The target was a BHLH domain-containing protein from the fungus Coniophora puteana. Its site was a long helical surface, with leucines and other nonpolar side chains set among polar ones.

Target sequence: MNQYPNNPWPNDGPSQGYSYADEREKKKQTQAQYRDEERQLIRRLQVLTGSPDKRATVLQKSADQMEDLVCKVKQLTQENQVLKAQLERLSAEHQQLQIMVQQQQPQAQHGGWDQTYHRH

Starting minibinder, 92 residues: SYEEIKRGKDRIARKMERLNRKLKEYQEKVAAFKAGGKELLKELKERFKEIEKIIEELEKSNPERKIIARIFNRILKVVLENLSLVEKILNA

Modelled complex:
Amino acid sequence: MNQYPNNPWPNDGPSQGYSYADEREKKKQTQAQYRDEERQLIRRLQVLTGSPDKRATVLQKSADQMEDLVCKVKQLTQENQVLKAQLERLSAEHQQLQIMVQQQQPQAQHGGWDQTYHRH
Amino acid sequence: SYEEIKRGKDRIARKMERLNRKLKEYQEKVAAFKAGGKELLKELKERFKEIEKIIEELEKSNPERKIIARIFNRILKVVLENLSLVEKILNA
């Protein structure tokens, strides 16, 4: 049974000699256990400090702000990759156009390219 | 021929202008993120210093609360590891 909650890509790539889907699912379970454990520990701290809004709330708010930073880093990294790909594609188009210009404008000058063979 | 080359030059010029706007917007996003992120990291470090003091008080006040202090230290270490990763990106 392959119950992936929100996996938008096929992570069942056929490239693995052993079950790649099992290893990826194991990593997801481990990360989910850490997040659940953190929530429970924060809840217990709120109860035990006697000032649940001040100190436990600060830790929870700090964790939320940290997750927001990580999410923004991921978004900026993805945008960087998109912009790099667009630049590479545009550079290739520009280079192709320069080749076409040289083939149509043999000005190398005023007759330089065929007459280069005359210099000998 | 010549008209195809001219249309190609015009197409590339428009794409370059759009790409330059996207690059400028991206650079502004990165600058805003670095400025806000550095300020947030400073606040988070100050908050974690306060939390460390609470952990020290829990360790001194009651032996049963030493277990809570250990749990708090484990959470703090995980958060600090993520903070270190974000800090490297903000300073790069």

All structures and outcomes here were computed, not measured. Each mutant was compared with the parent sequence, the best design up to that point. Residues belong to the binder unless identified as the target's.

## Mutant 1

Against the parent sequence, methionine in place of Tyr2, glutamine in place of Leu23 and tyrosine in place of Arg47 likely lost on predicted binding. In the first helix, Leu23 had rested on target Leu83 and Arg47 on target Val58, while Tyr2 grazed target Gln104. The mutant could not be placed reliably; polar glutamine may have been a poor partner for leucine.

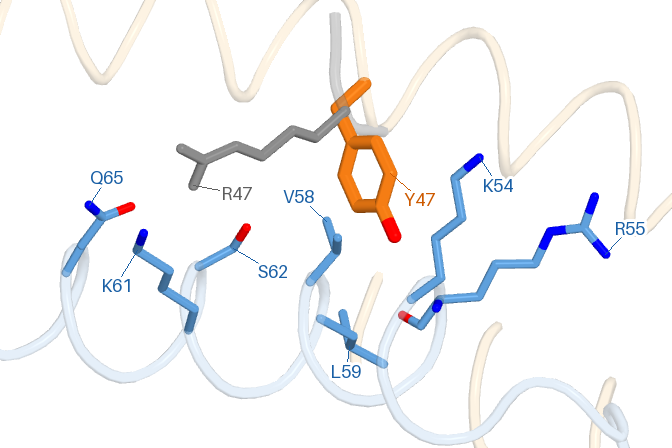
Tyrosine in place of Arg47, overlaid on the parent pose near target Val58, with the old side chain gray, the new orange and target residues blue. Each close-up shows one of several predicted models, with close polar atoms joined by dashes; the text counts only contacts that most of the models share.

## Mutant 2

The predicted effect of tyrosine in place of Ser1 and lysine in place of Ile51 was detrimental. Ser1 had hardly reached the target, whereas Ile51 lay against target Leu59. No dependable complex emerged, but a charge beside that leucine was a plausible cause.

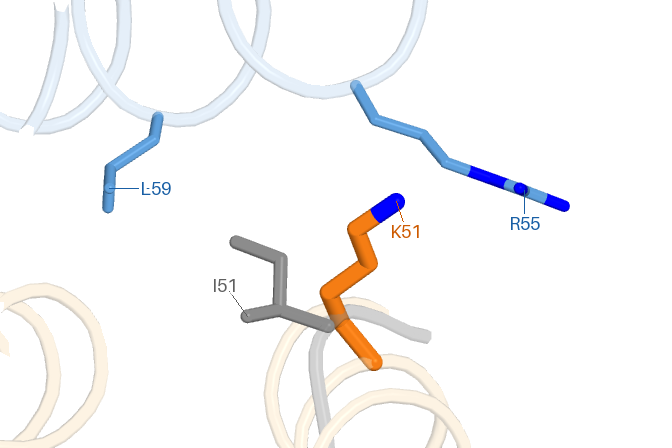
Lysine in place of Ile51, overlaid near target Arg55 and Leu59.

## Mutant 3

With glutamine in place of Ile5 and asparagine in place of Arg74, the modelled complex was likely looser. Ile5 had contacted target Met100, Val101 and Gln104, and Arg74, in the second helix, had formed a salt bridge with target Glu37. Neutral asparagine cannot supply that charge pairing, though the new geometry was uncertain.

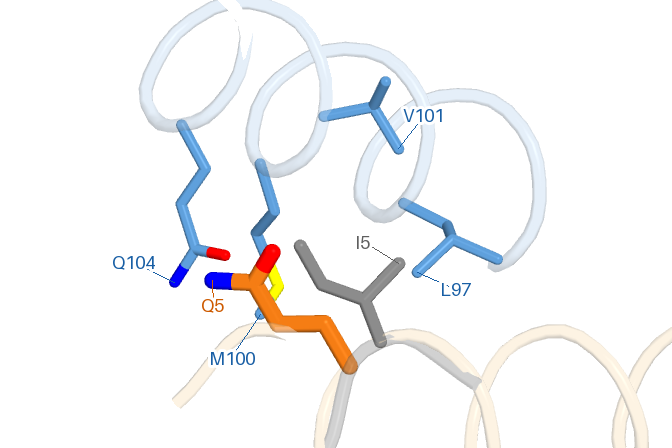
Glutamine in place of Ile5, overlaid near target Met100, Val101 and Gln104.

## Mutant 4

In silico, affinity declined with lysine in place of Glu17, glutamate in place of Gly37 and alanine in place of Ile75. Of the three, only Ile75 had made a firm contact, with target Leu41. Alanine may have been too short to keep it, but no reliable structure showed this.

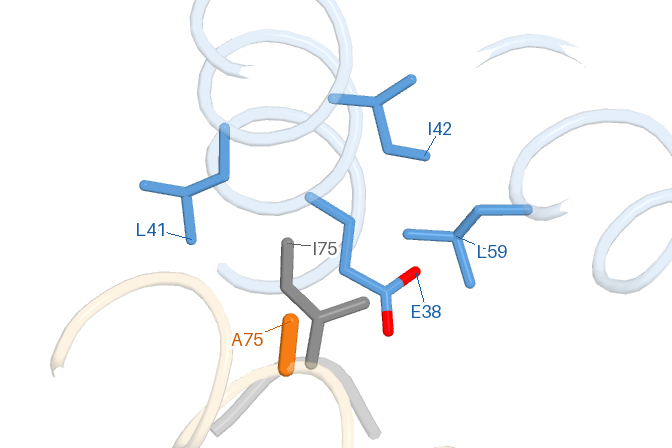
Alanine in place of Ile75, overlaid near target Leu41 and Ile42.

## Mutant 5

With isoleucine in place of Arg65 and asparagine in place of Arg74, engagement was predicted to be impaired. Arg65, in the loop, had no steady partner, and the mutant's placement was unresolved. This second setback with Asn74 hinted that the bridge to target Glu37 mattered in the starting design.

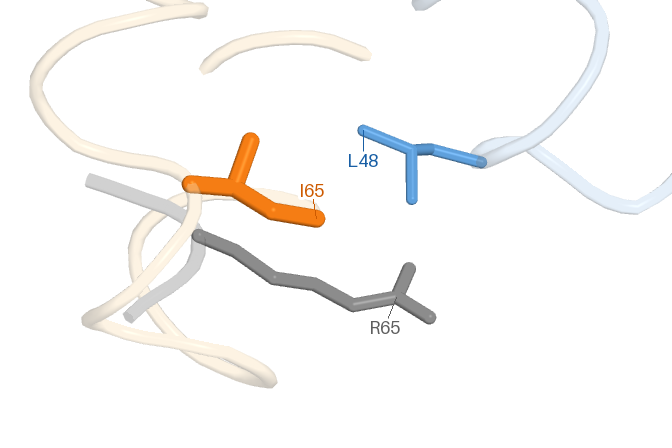
Isoleucine in place of Arg65, overlaid near target Leu48.

## Mutant 6

Leucine in place of Ser1 and valine in place of Phe72 likely lost on computed binding. The Phe72 ring had leaned from the second helix onto target Leu45 and Leu59. The smaller valine perhaps covered less of this nonpolar patch, although its position was uncertain.

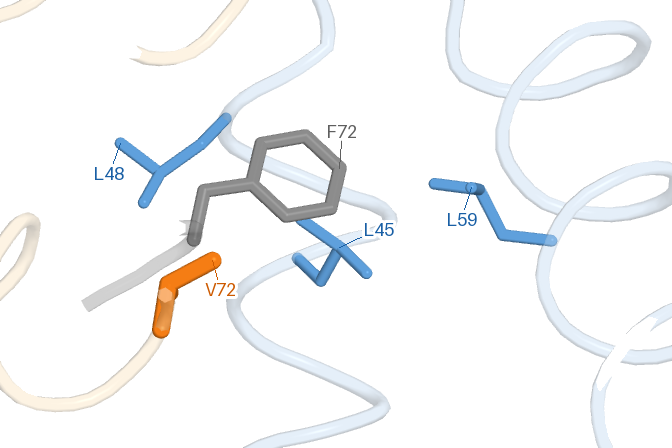
Valine in place of Phe72, near target Leu45, Leu48 and Leu59.

## Mutant 7

The modelled effect of methionine in place of Ile5 and aspartate in place of Ile12 was detrimental. Ile12 had nestled among target Leu90, Glu93, His94 and Leu97. No trustworthy arrangement resulted; a negative charge between leucines and beside a glutamate seemed more disruptive than the still nonpolar Met5.

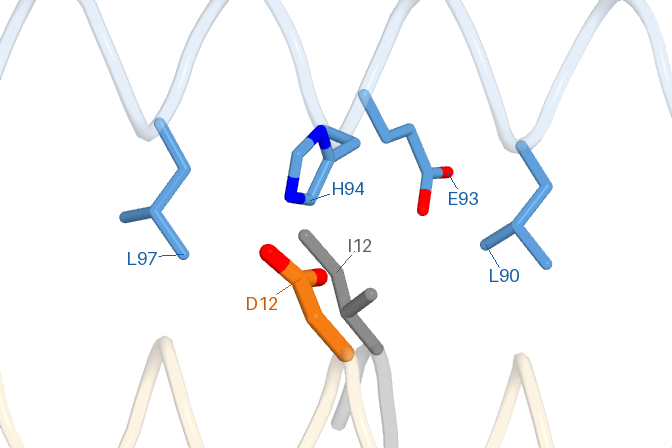
Aspartate in place of Ile12, overlaid near target Leu90, Glu93 and Leu97.

## Mutant 8

The complex bearing tryptophan in place of Lys22 and tyrosine in place of Asn82 was predicted to be looser. Lys22 had touched target Leu83, while Asn82 had no regular contact. The bulky rings may have crowded the interface, but the model was too uncertain to tell. The starting design remained the parent sequence.

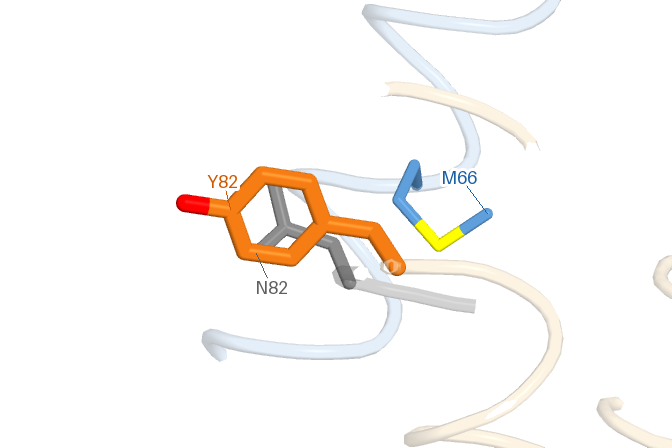
Tyrosine in place of Asn82, overlaid near target Met66.

## Mutant 9

In silico, affinity improved with arginine in place of Lys9 and valine in place of Phe33. Lys9 had met only target Leu97; arginine also reached target His94 and hydrogen-bonded to target Gln98. Tyr2 and Lys6 gained packing against target Gln104 and Val101, respectively. Val33 merely brushed target Leu69, Lys72, Val73 and Leu76, which phenylalanine had covered.

Arginine's reach may have helped, or the smaller valine may have let the helix settle differently. Both swaps were carried forward.

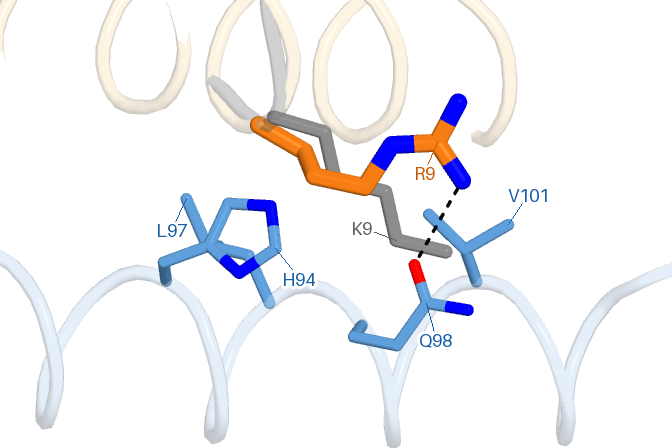
Arginine in place of Lys9, with the old binder overlaid on the new pose near target His94, Leu97 and Gln98.

## Mutant 10

With glutamate in place of Leu23 and glutamine in place of Leu44, predicted engagement was severely impaired. In the new parent sequence, Leu23 lay against target Asn80 and Lys84, and Leu44 against target Met66. No credible complex remained, suggesting that this face of the helix needed nonpolar side chains.

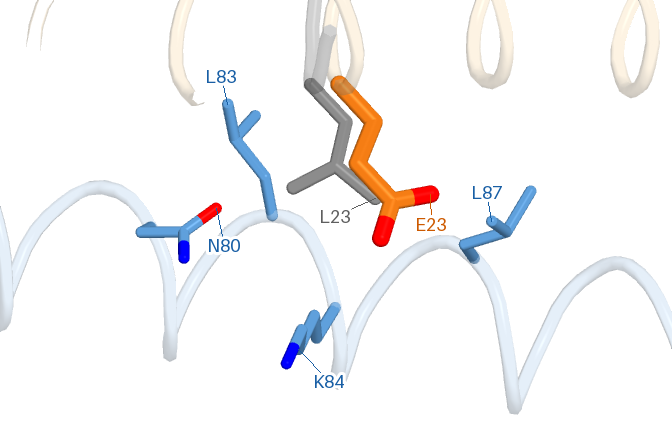
Glutamate in place of Leu23, overlaid near target Asn80, Leu83 and Lys84.

## Mutant 11

Leucine in place of Ile51, alanine in place of Ser61 and isoleucine in place of Asn82 likely lost on modelled binding. Leu51 found target Leu41, and Ala61 skimmed target Tyr34. However, position 82 gave up target Met66 and Ile89 left target Val73, losses that may have outweighed those gains.

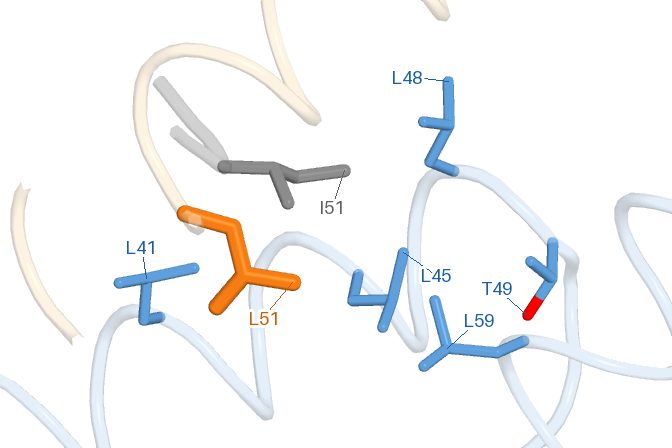
Leucine in place of Ile51, near target Leu41, Leu45 and Leu59.

## Mutant 12

The predicted effect of isoleucine in place of Glu4, leucine in place of Tyr26 and lysine in place of Leu80 was favorable. Leu26 stayed against target Leu76 and Glu79 and traded target Leu83 for Asn80, but lacked tyrosine's hydrogen bond to the glutamate. Positions 4 and 80 had no steady partners, and Lys6 lost target Val101, so the contacts did not explain the gain. All three swaps were kept.

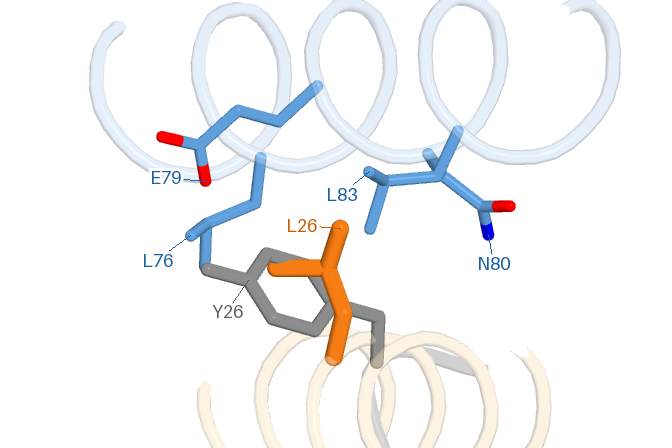
Leucine in place of Tyr26, near target Leu76, Glu79 and Asn80.

## Mutant 13

With lysine in place of Arg9 and valine in place of Ile55, the computed complex was likely looser. Lysine retained arginine's contacts, including the hydrogen bond to target Gln98, while Val55 gained target Leu45 and Ile5 gained target Val101. These contacts left the decline unexplained.

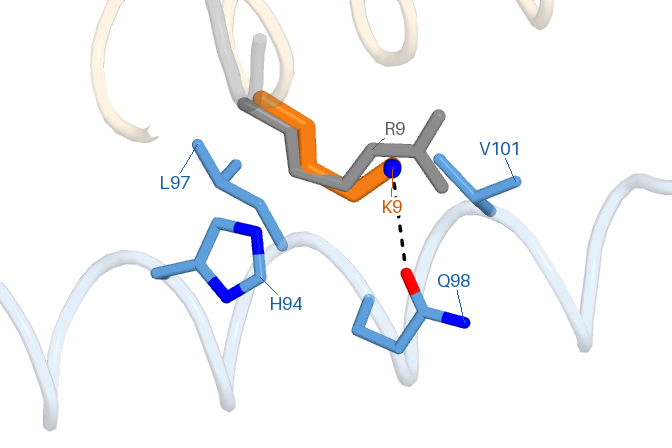
Lysine in place of Arg9, near target His94, Leu97, Gln98 and Val101.

## Mutant 14

In silico, affinity declined with lysine in place of Arg9 and isoleucine in place of Val86. Position 86 still met target Met66 and Val70, but here Lys9 lacked the hydrogen bond to target Gln98. Two declines with lysine suggested a preference for arginine, although that swap was never tested alone.

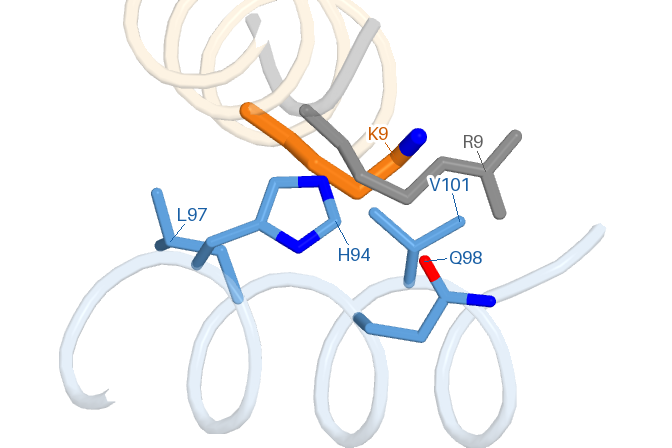
Lysine in place of Arg9, beside target Leu97 and Gln98.

## Mutant 15

With serine in place of Met16, glutamine in place of Leu40 and glutamine in place of Glu50, expected engagement was greatly impaired. Met16 had spanned target Leu87, Leu90, Ser91 and His94, a surface that small, polar serine probably could not cover. Leu40 had met target Gln65 and Met66, and Glu50 target Leu48, so those swaps may also have contributed. The mutant had no well-defined placement.

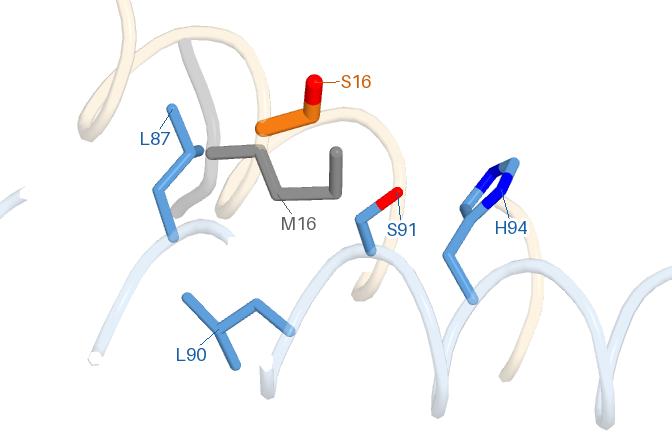
Serine in place of Met16, overlaid near target Leu87, Leu90 and His94.

## Mutant 16

Against the parent sequence, alanine in place of Leu26 and glutamate in place of Lys88 likely won on predicted binding. Ala26 gave up leucine's packing and only grazed target Asn80 and Leu83, while position 88 stayed out of steady contact. Leu23 gained target Leu83 and Ile5 gained target Val101, perhaps because less bulk let the helices approach. Both swaps were retained.

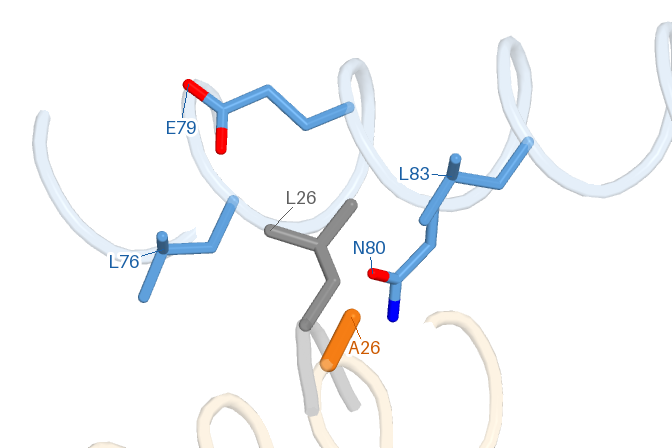
Alanine in place of Leu26, near target Leu76, Asn80 and Leu83.

## Final design and target preferences

Mutant 16 was the best design, predicted to be far better than the start, with a moderately confident interface. It carried the new residues Ile4, Arg9, Ala26, Val33, Lys80 and Glu88.

Final sequence: SYEIIKRGRDRIARKMERLNRKLKEAQEKVAAVKAGGKELLKELKERFKEIEKIIEELEKSNPERKIIARIFNRILKVVKENLSLVEEILNA

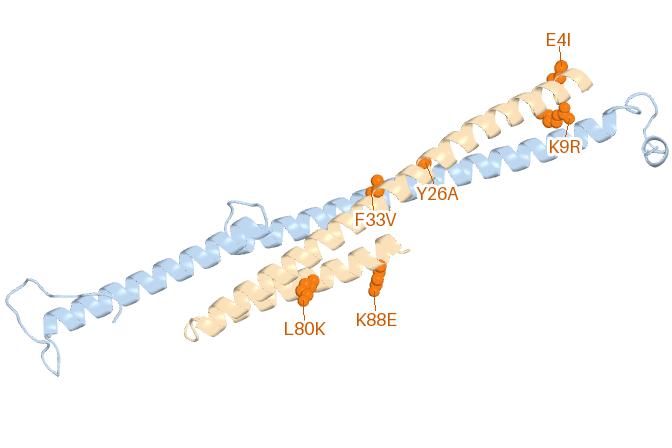
The final complex, with the target pale blue, the binder pale orange and side chains that differ from the start as orange spheres.

The predictions favored a long nonpolar stripe on the binder's first helix. Ile5, Ile12, Met16, Leu19 and Leu23 followed the target from Val101 back to Asn80, Leu44 met target Met66, and Ile51 met target Leu45 and Leu59. The second helix added Phe72 against target Arg55, Ile75 against target Leu59 and Val86 against target Met66 and Val70.

The models also favored arginine at position 9, hydrogen-bonding to target Gln98, and small side chains over aromatic rings at 26 and 33. They argued against polar or charged swaps within the stripe, and against shortening Phe72 or Ile75. Because every mutant combined swaps, each of these preferences remained an inference.